Target, a YopX domain-containing protein from Parabacteroides: MREIKFRGKSTTSGKWVHGMLTTLKDLGAEKQDMIIIKKEGVFNEGSASPFFMEWDYIHKDTVGQFTGLKDKSGKEIYEGDLIKAPSGRIYAVIFSTWKYEEKREFFKVIDIYEHTGWCISLDGVNPCELLDFEVCQGCVIGNVYDNPELLKGGEKNESNNY

Starting binder, a 114-residue nanobody (VHH), numbered sequentially along the chain: QVQLVESGGGLVQVGGSLRLSCVVSGSIFSTKRVGWYRQAPGKRREMVADIFVSGIKDYAGSVKGRFTISRDNAKKTSYLQMNNVKPEDTGVYYCRLGPDDRYWGQGTQVTVSS

The two are predicted to dock like this:
């Protein structure tokens, strides 16, 4: 079963936190996105036992979902991660919908396929192809929020190192 | 079982043209990118061109404007059109299926002569 979890950058510490994404509305405050990192306590143990919850407020624009996939080293791959393939090329992980055409010359028919899911991207915006097991043989080297220049200065500009 | 077979290599004069083909067996062709690579004697294998499933193309700087990559999913074939070839284009040309080093062809020799 695929685990559902998220990450976000803490508004307090500036560090990445991982867990369950939620929104908490404080009295007199606007809604704030937060990640619940850990819960502790035994709810069924009789009278109101202590309950502990570790959480952090996060920057909304840094929220990324766990893809359910891991890289070669076992590191979890999140939305917005940068993966360096064995070829040295760097891809961003995005969730996207895209179409491609398959022309069948013999029948003079154009098939149109639509895919929605986790994809890799050269520029962080346009999907190139699906994120699959073979792409996951690379390594996560950063993310689009902390390392935006890696896409601009990556292997595409060099075009030479394989 | 996936097999890649390159063809179309040979001798070509400087400034001439040559078209390479890579035929792929297996249903996974349409779901994976195709890449063309080349290796000159004593040199590292280098990327020449990629065509992604989406149709996005990417070229090495040394061939941009001269080479064109294409794919035909119905024929499970990728083409590399080499125009205005130079002596530096001499080498063994390989096709690759997918983003890693798992699926390669055996290569086809291209020799550019003056």
């Amino acid at each position: 079963m695929r685990e559902i979890k998220f990450r976000g950058k803490s508004t307090t510490s500036g560090k990445w936190v991982h867990g369950m994404l939620t929104t908490l509305k404080d009295l007199g405050a606007e809604k704030q996105d937060m990640i619940i990192i850990k819960k502790e306590g035994v709810f069924n143990e009789g009278s109101a036992s202590p309950f502990f919850m570790e959480w952090d407020y996060i920057h909304k624009d840094t929220v990324g979902q766990f893809t359910g996939l891991k890289d070669k080293s076992g590191k979890e791959i999140y939305e917005g991660d940068l993966i360096k393939a064995p070829s040295g090329r760097i891809y961003a992980v995005i969730f996207s919908t895209w179409k491609y055409e398959e022309k069948r010359e013999f029948f003079k028919v154009i098939d149109i396929y639509e895919h929605t899911g986790w994809c890799i991207s050269l520029d962080g915006v346009n999907p190139c192809e699906l994120l699959d097991f073979e792409v996951c043989q690379g390594c996560v080297i950063g993310n689009v929020y902390d390392n935006p220049e890696l896409l601009k200065g990556g292997e595409k500009n060099e075009s030479n190192n394989y | 079982q996936v097999q890649l077979v390159e063809s179309g290599g040979g001798l070509v004069q400087v400034g001439g043209s040559l078209r390479l083909s890579c035929v792929v067996s297996g249903s996974i062709f349409s779901t994976k990118r195709v890449g063309w690579y080349r290796q000159a004697p004593g040199k590292r294998r280098e990327m020449v061109a990629d065509i992604f499933v989406s149709g996005i193309k990417d070229y090495a700087g040394s061939v941009k404007g001269r080479f064109t990559i294409s794919r035909d999913n119905a024929k499970k074939t990728s083409y590399l059109q080499m125009n205005n070839v130079k002596p530096e284009d001499t080498g063994v040309y390989y096709c690759r299926l997918g983003p890693d080093d798992r699926y390669w062809g055996q290569g086809t020799q291209v020799t550019v002569s003056s």

The site comprised the target's strand residues R89, Y91, W98, Y100, C128 and E129, loop residues including L122, and helical E134 and V135. In the starting binder, CDR1 formed salt bridges with target E129 and E134, CDR2 lay against the strands around C128, and CDR3 met the helix. All structures were computed rather than measured, and each effect on binding is a prediction drawn from the modelled interface.

## Step 1: R102K

In silico, R102K raised affinity for the target. Binder R102, in CDR3, had formed a salt bridge with target E134, whereas the lysine kept the positive charge but found no stable partner. The lost contact did not explain the gain, which may have come from an accompanying shift in pose. The variant became the incumbent, the best design so far.

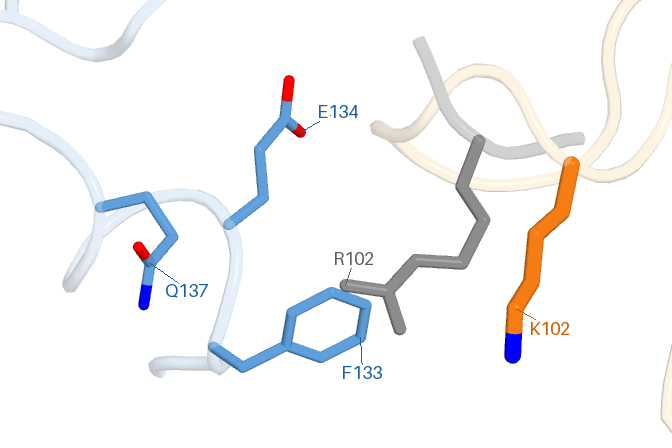
R102K near target F133, E134 and Q137, with the old side chain in gray, the new one in orange and target residues in blue. Each close-up shows one of several predicted models, with close polar atoms joined by dashes; the description keeps to bonds found in a majority of the models.

## Step 2: S54A

With S54A, predicted binding deteriorated sharply relative to the incumbent. Binder S54, in CDR2, had packed against target W98 and C128, hydrogen-bonded to the backbone of P127 and C128, and paired its own backbone with that of C128. The variant could not be placed reliably on the target. Alanine lacks only the hydroxyl, which suggested that this group anchored the loop. Serine was retained.

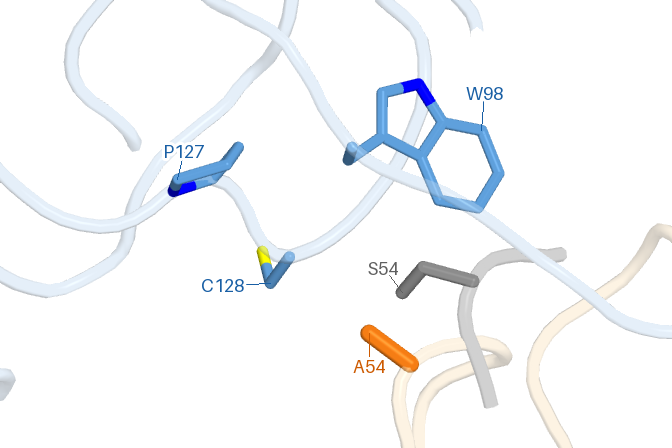
S54A beside target W98, P127 and C128.

## Step 3: V53P

With V53P in place, the target was modelled as better engaged than by the incumbent. The CDR2 valine had rested on target W98, Y100 and E129. Proline kept W98 and E129, while binder S30 took up the contact with Y100 and binder R33 stopped packing against E129. The compact ring may have stiffened the loop while preserving its nonpolar contact with the tryptophan. V53P was carried forward.

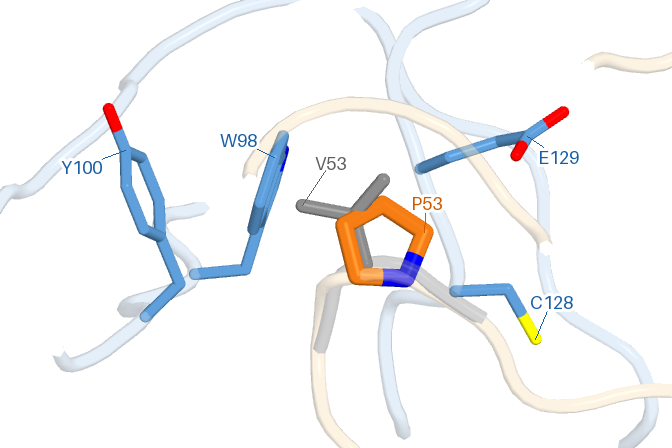
V53P with target W98, Y100, C128 and E129.

## Step 4: F52N

The F52N variant was predicted to bind far worse. Binder F52, in CDR2, had lain across target L122, C128 and E129, and with asparagine no dependable pose emerged. A small amide presumably could not replace the broad aromatic surface covering this partly hydrophobic patch. The incumbent stood.

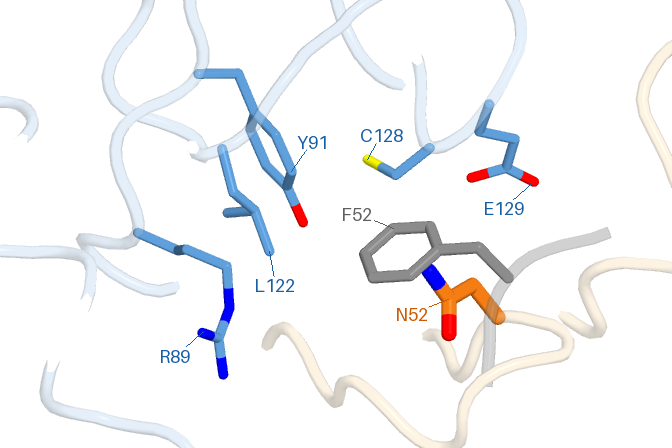
F52N among target R89, Y91, L122, C128 and E129.

## Step 5: S54P

The computed effect of S54P on binding was strongly unfavorable. Proline still touched target W98 and C128, but the serine's hydrogen bonds to the P127 and C128 backbone disappeared, and binder P53 lost contact with target E129. Proline has neither a hydroxyl nor a backbone NH to donate. Together with S54A, this implied that packing alone was insufficient here, and the substitution was dropped.

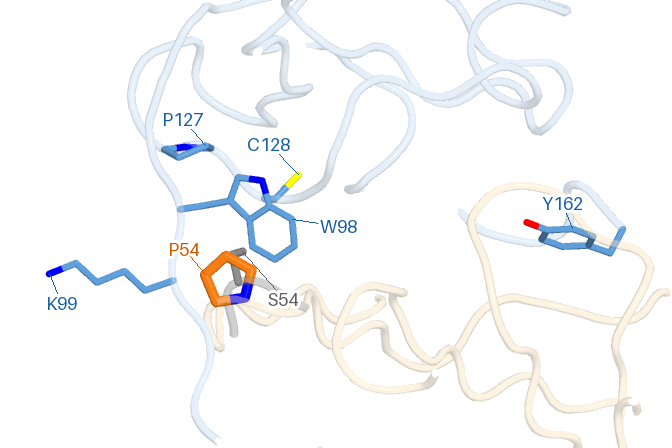
S54P near target W98, K99, P127 and C128.

## Step 6: P99A/D100S

P99A/D100S was judged a gain for predicted binding. In CDR3, binder D100 had placed its negative charge close to target E134, and serine kept the packing without that repulsion. Binder A99 touched E134, as proline had, and also reached V135. Elsewhere, binder R33 regained its packing on target E129 and left the like-charged R89, which lost a salt bridge to binder D50 but gained packing from binder D58. Charge relief was a plausible cause, although this step could not separate the two substitutions. Both entered the incumbent.

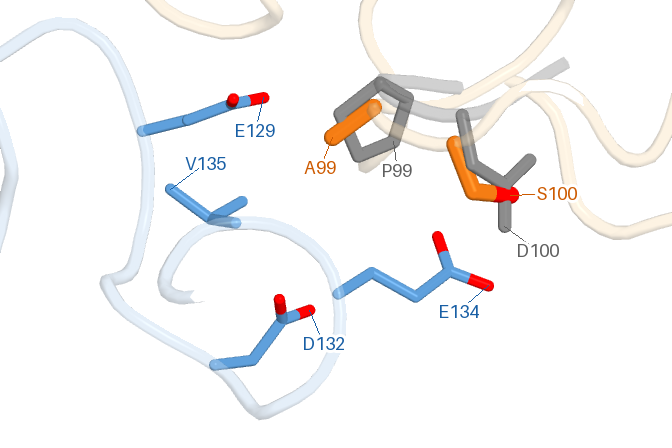
P99A/D100S with target E129, D132, E134 and V135.

## Step 7: R33G

Computationally, R33G increased affinity. The CDR1 arginine had hydrogen-bonded to target Y91 and formed a salt bridge with E129, whereas glycine bonded to E129 through its backbone. The pose shifted, adding salt bridges from binder K32 to target E134 and from binder D50 to target R89. Binder F52 traded contact with target E129 for L122, while binder I56 and D58 stopped packing on target N126 and R89, respectively. Removing the long side chain may have let the surrounding residues seat better. R33G was adopted.

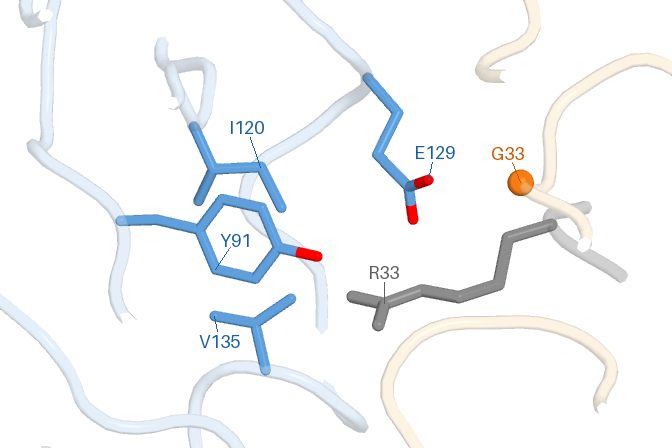
R33G near target Y91, I120, E129 and V135.

## Step 8: A99E

Predicted binding held steady with A99E. Binder A99 had paired its backbone with target S87 and touched V135. Glutamate packed against A85, Y91, E134 and V135, and hydrogen-bonded to S87, Y91 and, through its backbone, E134. These additions brought no net benefit, perhaps because confining a carboxylate near the acidic E134 offset them. Alanine stayed.

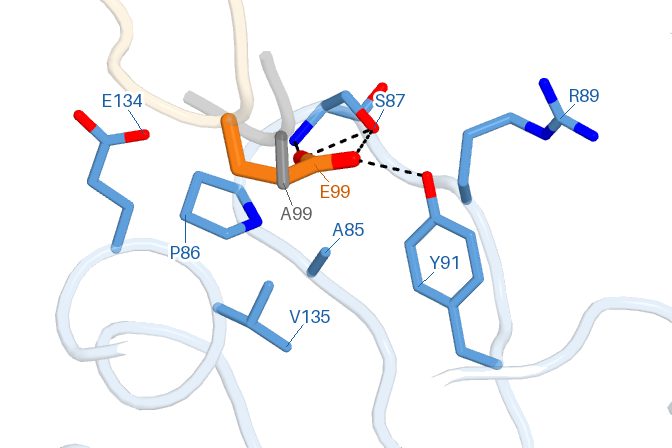
A99E among target A85, S87, Y91, E134 and V135.

## Step 9: G98F

With G98F, the modelled binder engaged the target far worse than the incumbent did. The CDR3 glycine had only grazed target E134, and phenylalanine merely brushed R89, Y91, E129 and E134. Binder K32 gained a salt bridge with target D132 and binder I56 touched target N126, but binder A99 lost its backbone pairing with target S87. The bulky ring probably disturbed CDR3 without finding a pocket. Glycine was kept.

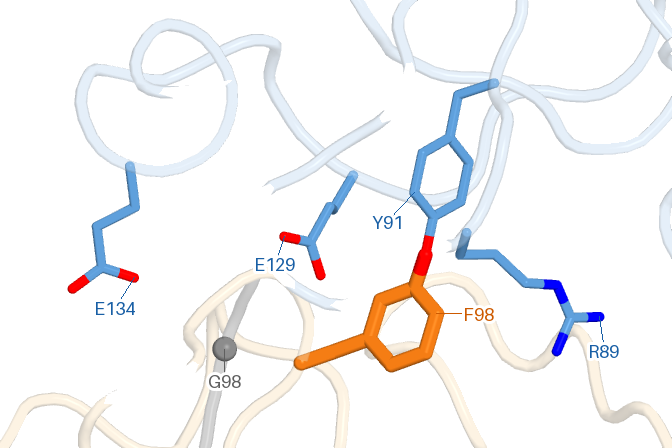
G98F facing target R89, Y91, E129 and E134.

## Step 10: F52Y

The F52Y variant was expected to bind about as well as the incumbent. Tyrosine preserved the phenylalanine's packing against target Y91, L122 and C128 and added a hydrogen bond to Y91. The shared ring appeared to be what mattered, with the hydroxyl tolerated but of no evident value. The incumbent was unchanged.

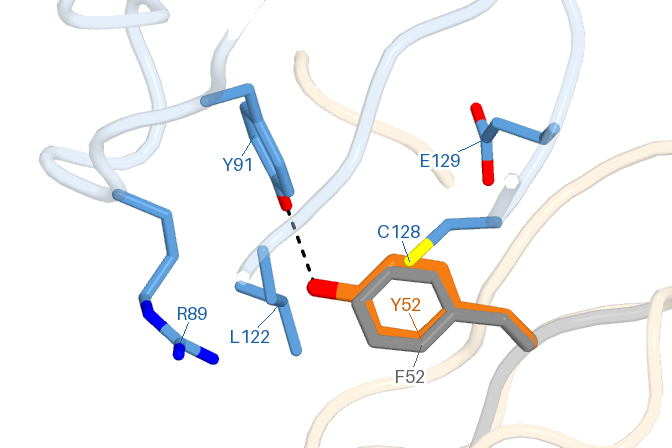
F52Y against target Y91, L122 and C128.

## Step 11: P53Y

The predicted effect of P53Y was unfavorable. Binder P53 had packed on target W98 and E129. Tyrosine covered W98, Y100 and H115, hydrogen-bonding to H115 and, through its backbone, to E129. Binder K32 and I56 also picked up target D132 and N126, respectively. However, binder S30 and T31 both lost contact with target Y100, and S30 lost its hydrogen bond to target E102. The large ring seemed to displace CDR1, at a cost exceeding its own contribution. Proline remained.

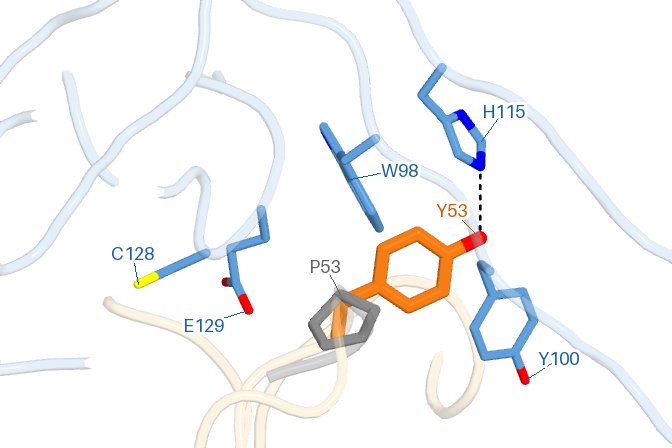
P53Y with target W98, Y100, H115 and E129.

## Step 12: A99P

A99P proved inconsequential for computed binding. Restoring the original proline preserved the backbone pairing with target S87 and the contact with V135, and added packing on E134. This suggested that D100S had supplied the gain in step 6, although the intervening R33G left that attribution uncertain. The incumbent kept alanine.

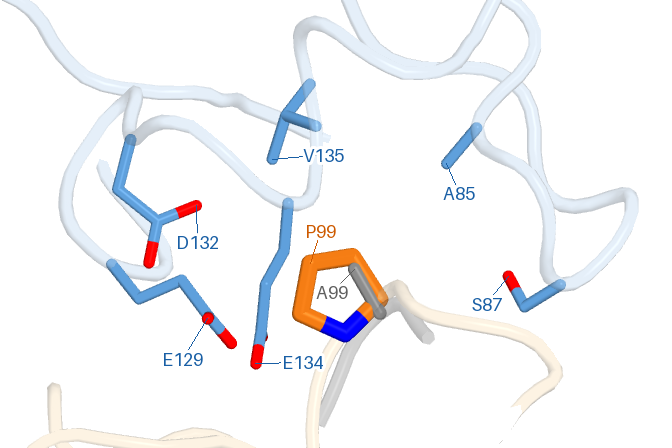
A99P near target S87, E134 and V135.

## Step 13: Y103R

In the calculations, Y103R left affinity essentially unaltered. The CDR3 tyrosine had made only glancing contact with target E134, whereas arginine formed a salt bridge with it. Binder A99 gained packing and a backbone hydrogen bond to E134, and binder I56 touched target N126. Since binder K32 already paired with E134, another cation may have had little to add. The substitution was not carried forward.

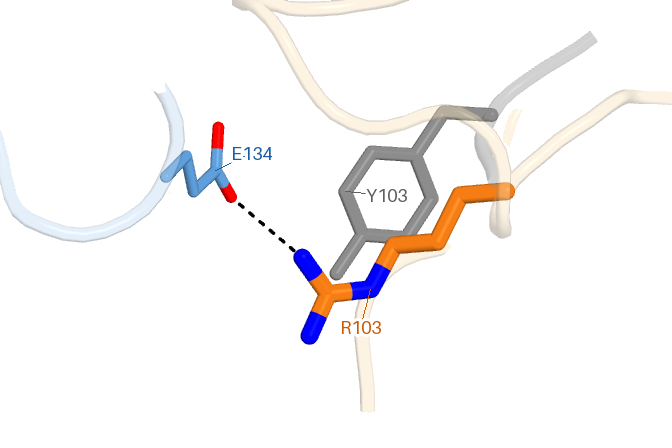
Y103R beside target E134.

## Step 14: F52D

Modelled binding declined steeply with F52D. Of the phenylalanine's partners, target Y91, L122 and C128, aspartate retained only L122. The pose shifted, separating binder K32 from target E134 and binder P53 from target W98 and E129. A new salt bridge between binder K76 and target E102, and new contacts from binder A99 to target S87 and Y91, did not compensate. A short, charged side chain was presumably a poor substitute for the ring, and F52 was retained.

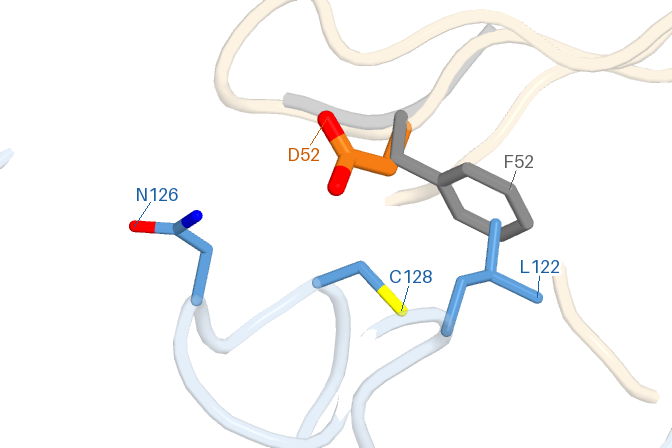
F52D with target L122, N126 and C128, the old binder being laid onto the new pose.

## Step 15: F52L

With F52L in place, predicted engagement was far poorer than with the incumbent. Where phenylalanine had spanned target Y91, L122 and C128, leucine yielded no credible binding pose. Because leucine is also nonpolar, hydrophobicity alone appeared insufficient, and the position probably required the size and flatness of an aromatic ring. The substitution was discarded.

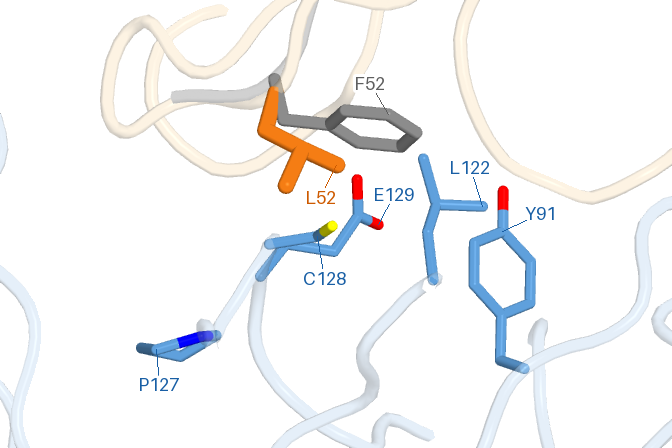
F52L near target Y91, L122 and C128, the variant being laid onto the earlier design's pose.

## Final design and target preferences

The best design carried R33G/V53P/P99A/D100S/R102K. It had a confidently modelled interface and was predicted to bind far better than the starting nanobody.

Final sequence: QVQLVESGGGLVQVGGSLRLSCVVSGSIFSTKGVGWYRQAPGKRREMVADIFPSGIKDYAGSVKGRFTISRDNAKKTSYLQMNNVKPEDTGVYYCRLGASDKYWGQGTQVTVSS

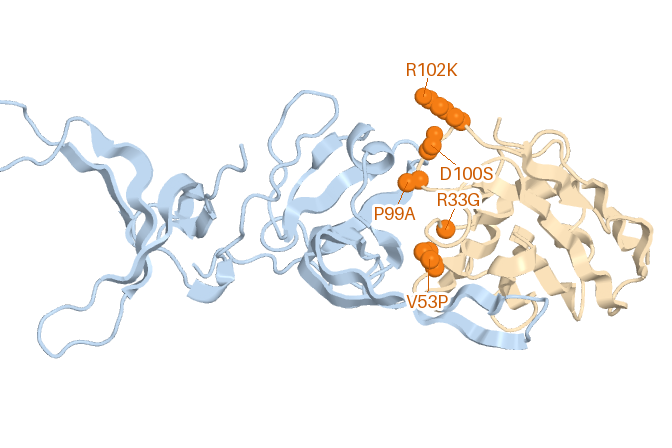
The final complex, with the target in pale blue, the binder in pale orange and the side chains that differ from the start as orange spheres.

The predictions placed the heart of the interface in CDR2. They favored phenylalanine or tyrosine at binder position 52, over target Y91, L122 and C128, and serine at 54, bonded to the target backbone at P127 and C128. At 53 they favored a compact proline against target W98, leaving target Y100 to binder S30 and T31. Salt bridges from binder K32 to target E134, and from binder D50 and D58 to target R89, accompanied this core but were not tested by substitution.

Elsewhere, the predictions favored glycine at binder positions 33 and 98, lysine over arginine at 102, and probably a neutral residue at 100, beside target E134. Position 99 accepted alanine, proline or glutamate. The changes to avoid were loss of the aromatic ring at 52, loss of the hydroxyl at 54, and bulky rings at 53 or 98. Extra polar contacts from positions 52, 99 and 103 brought no predicted benefit.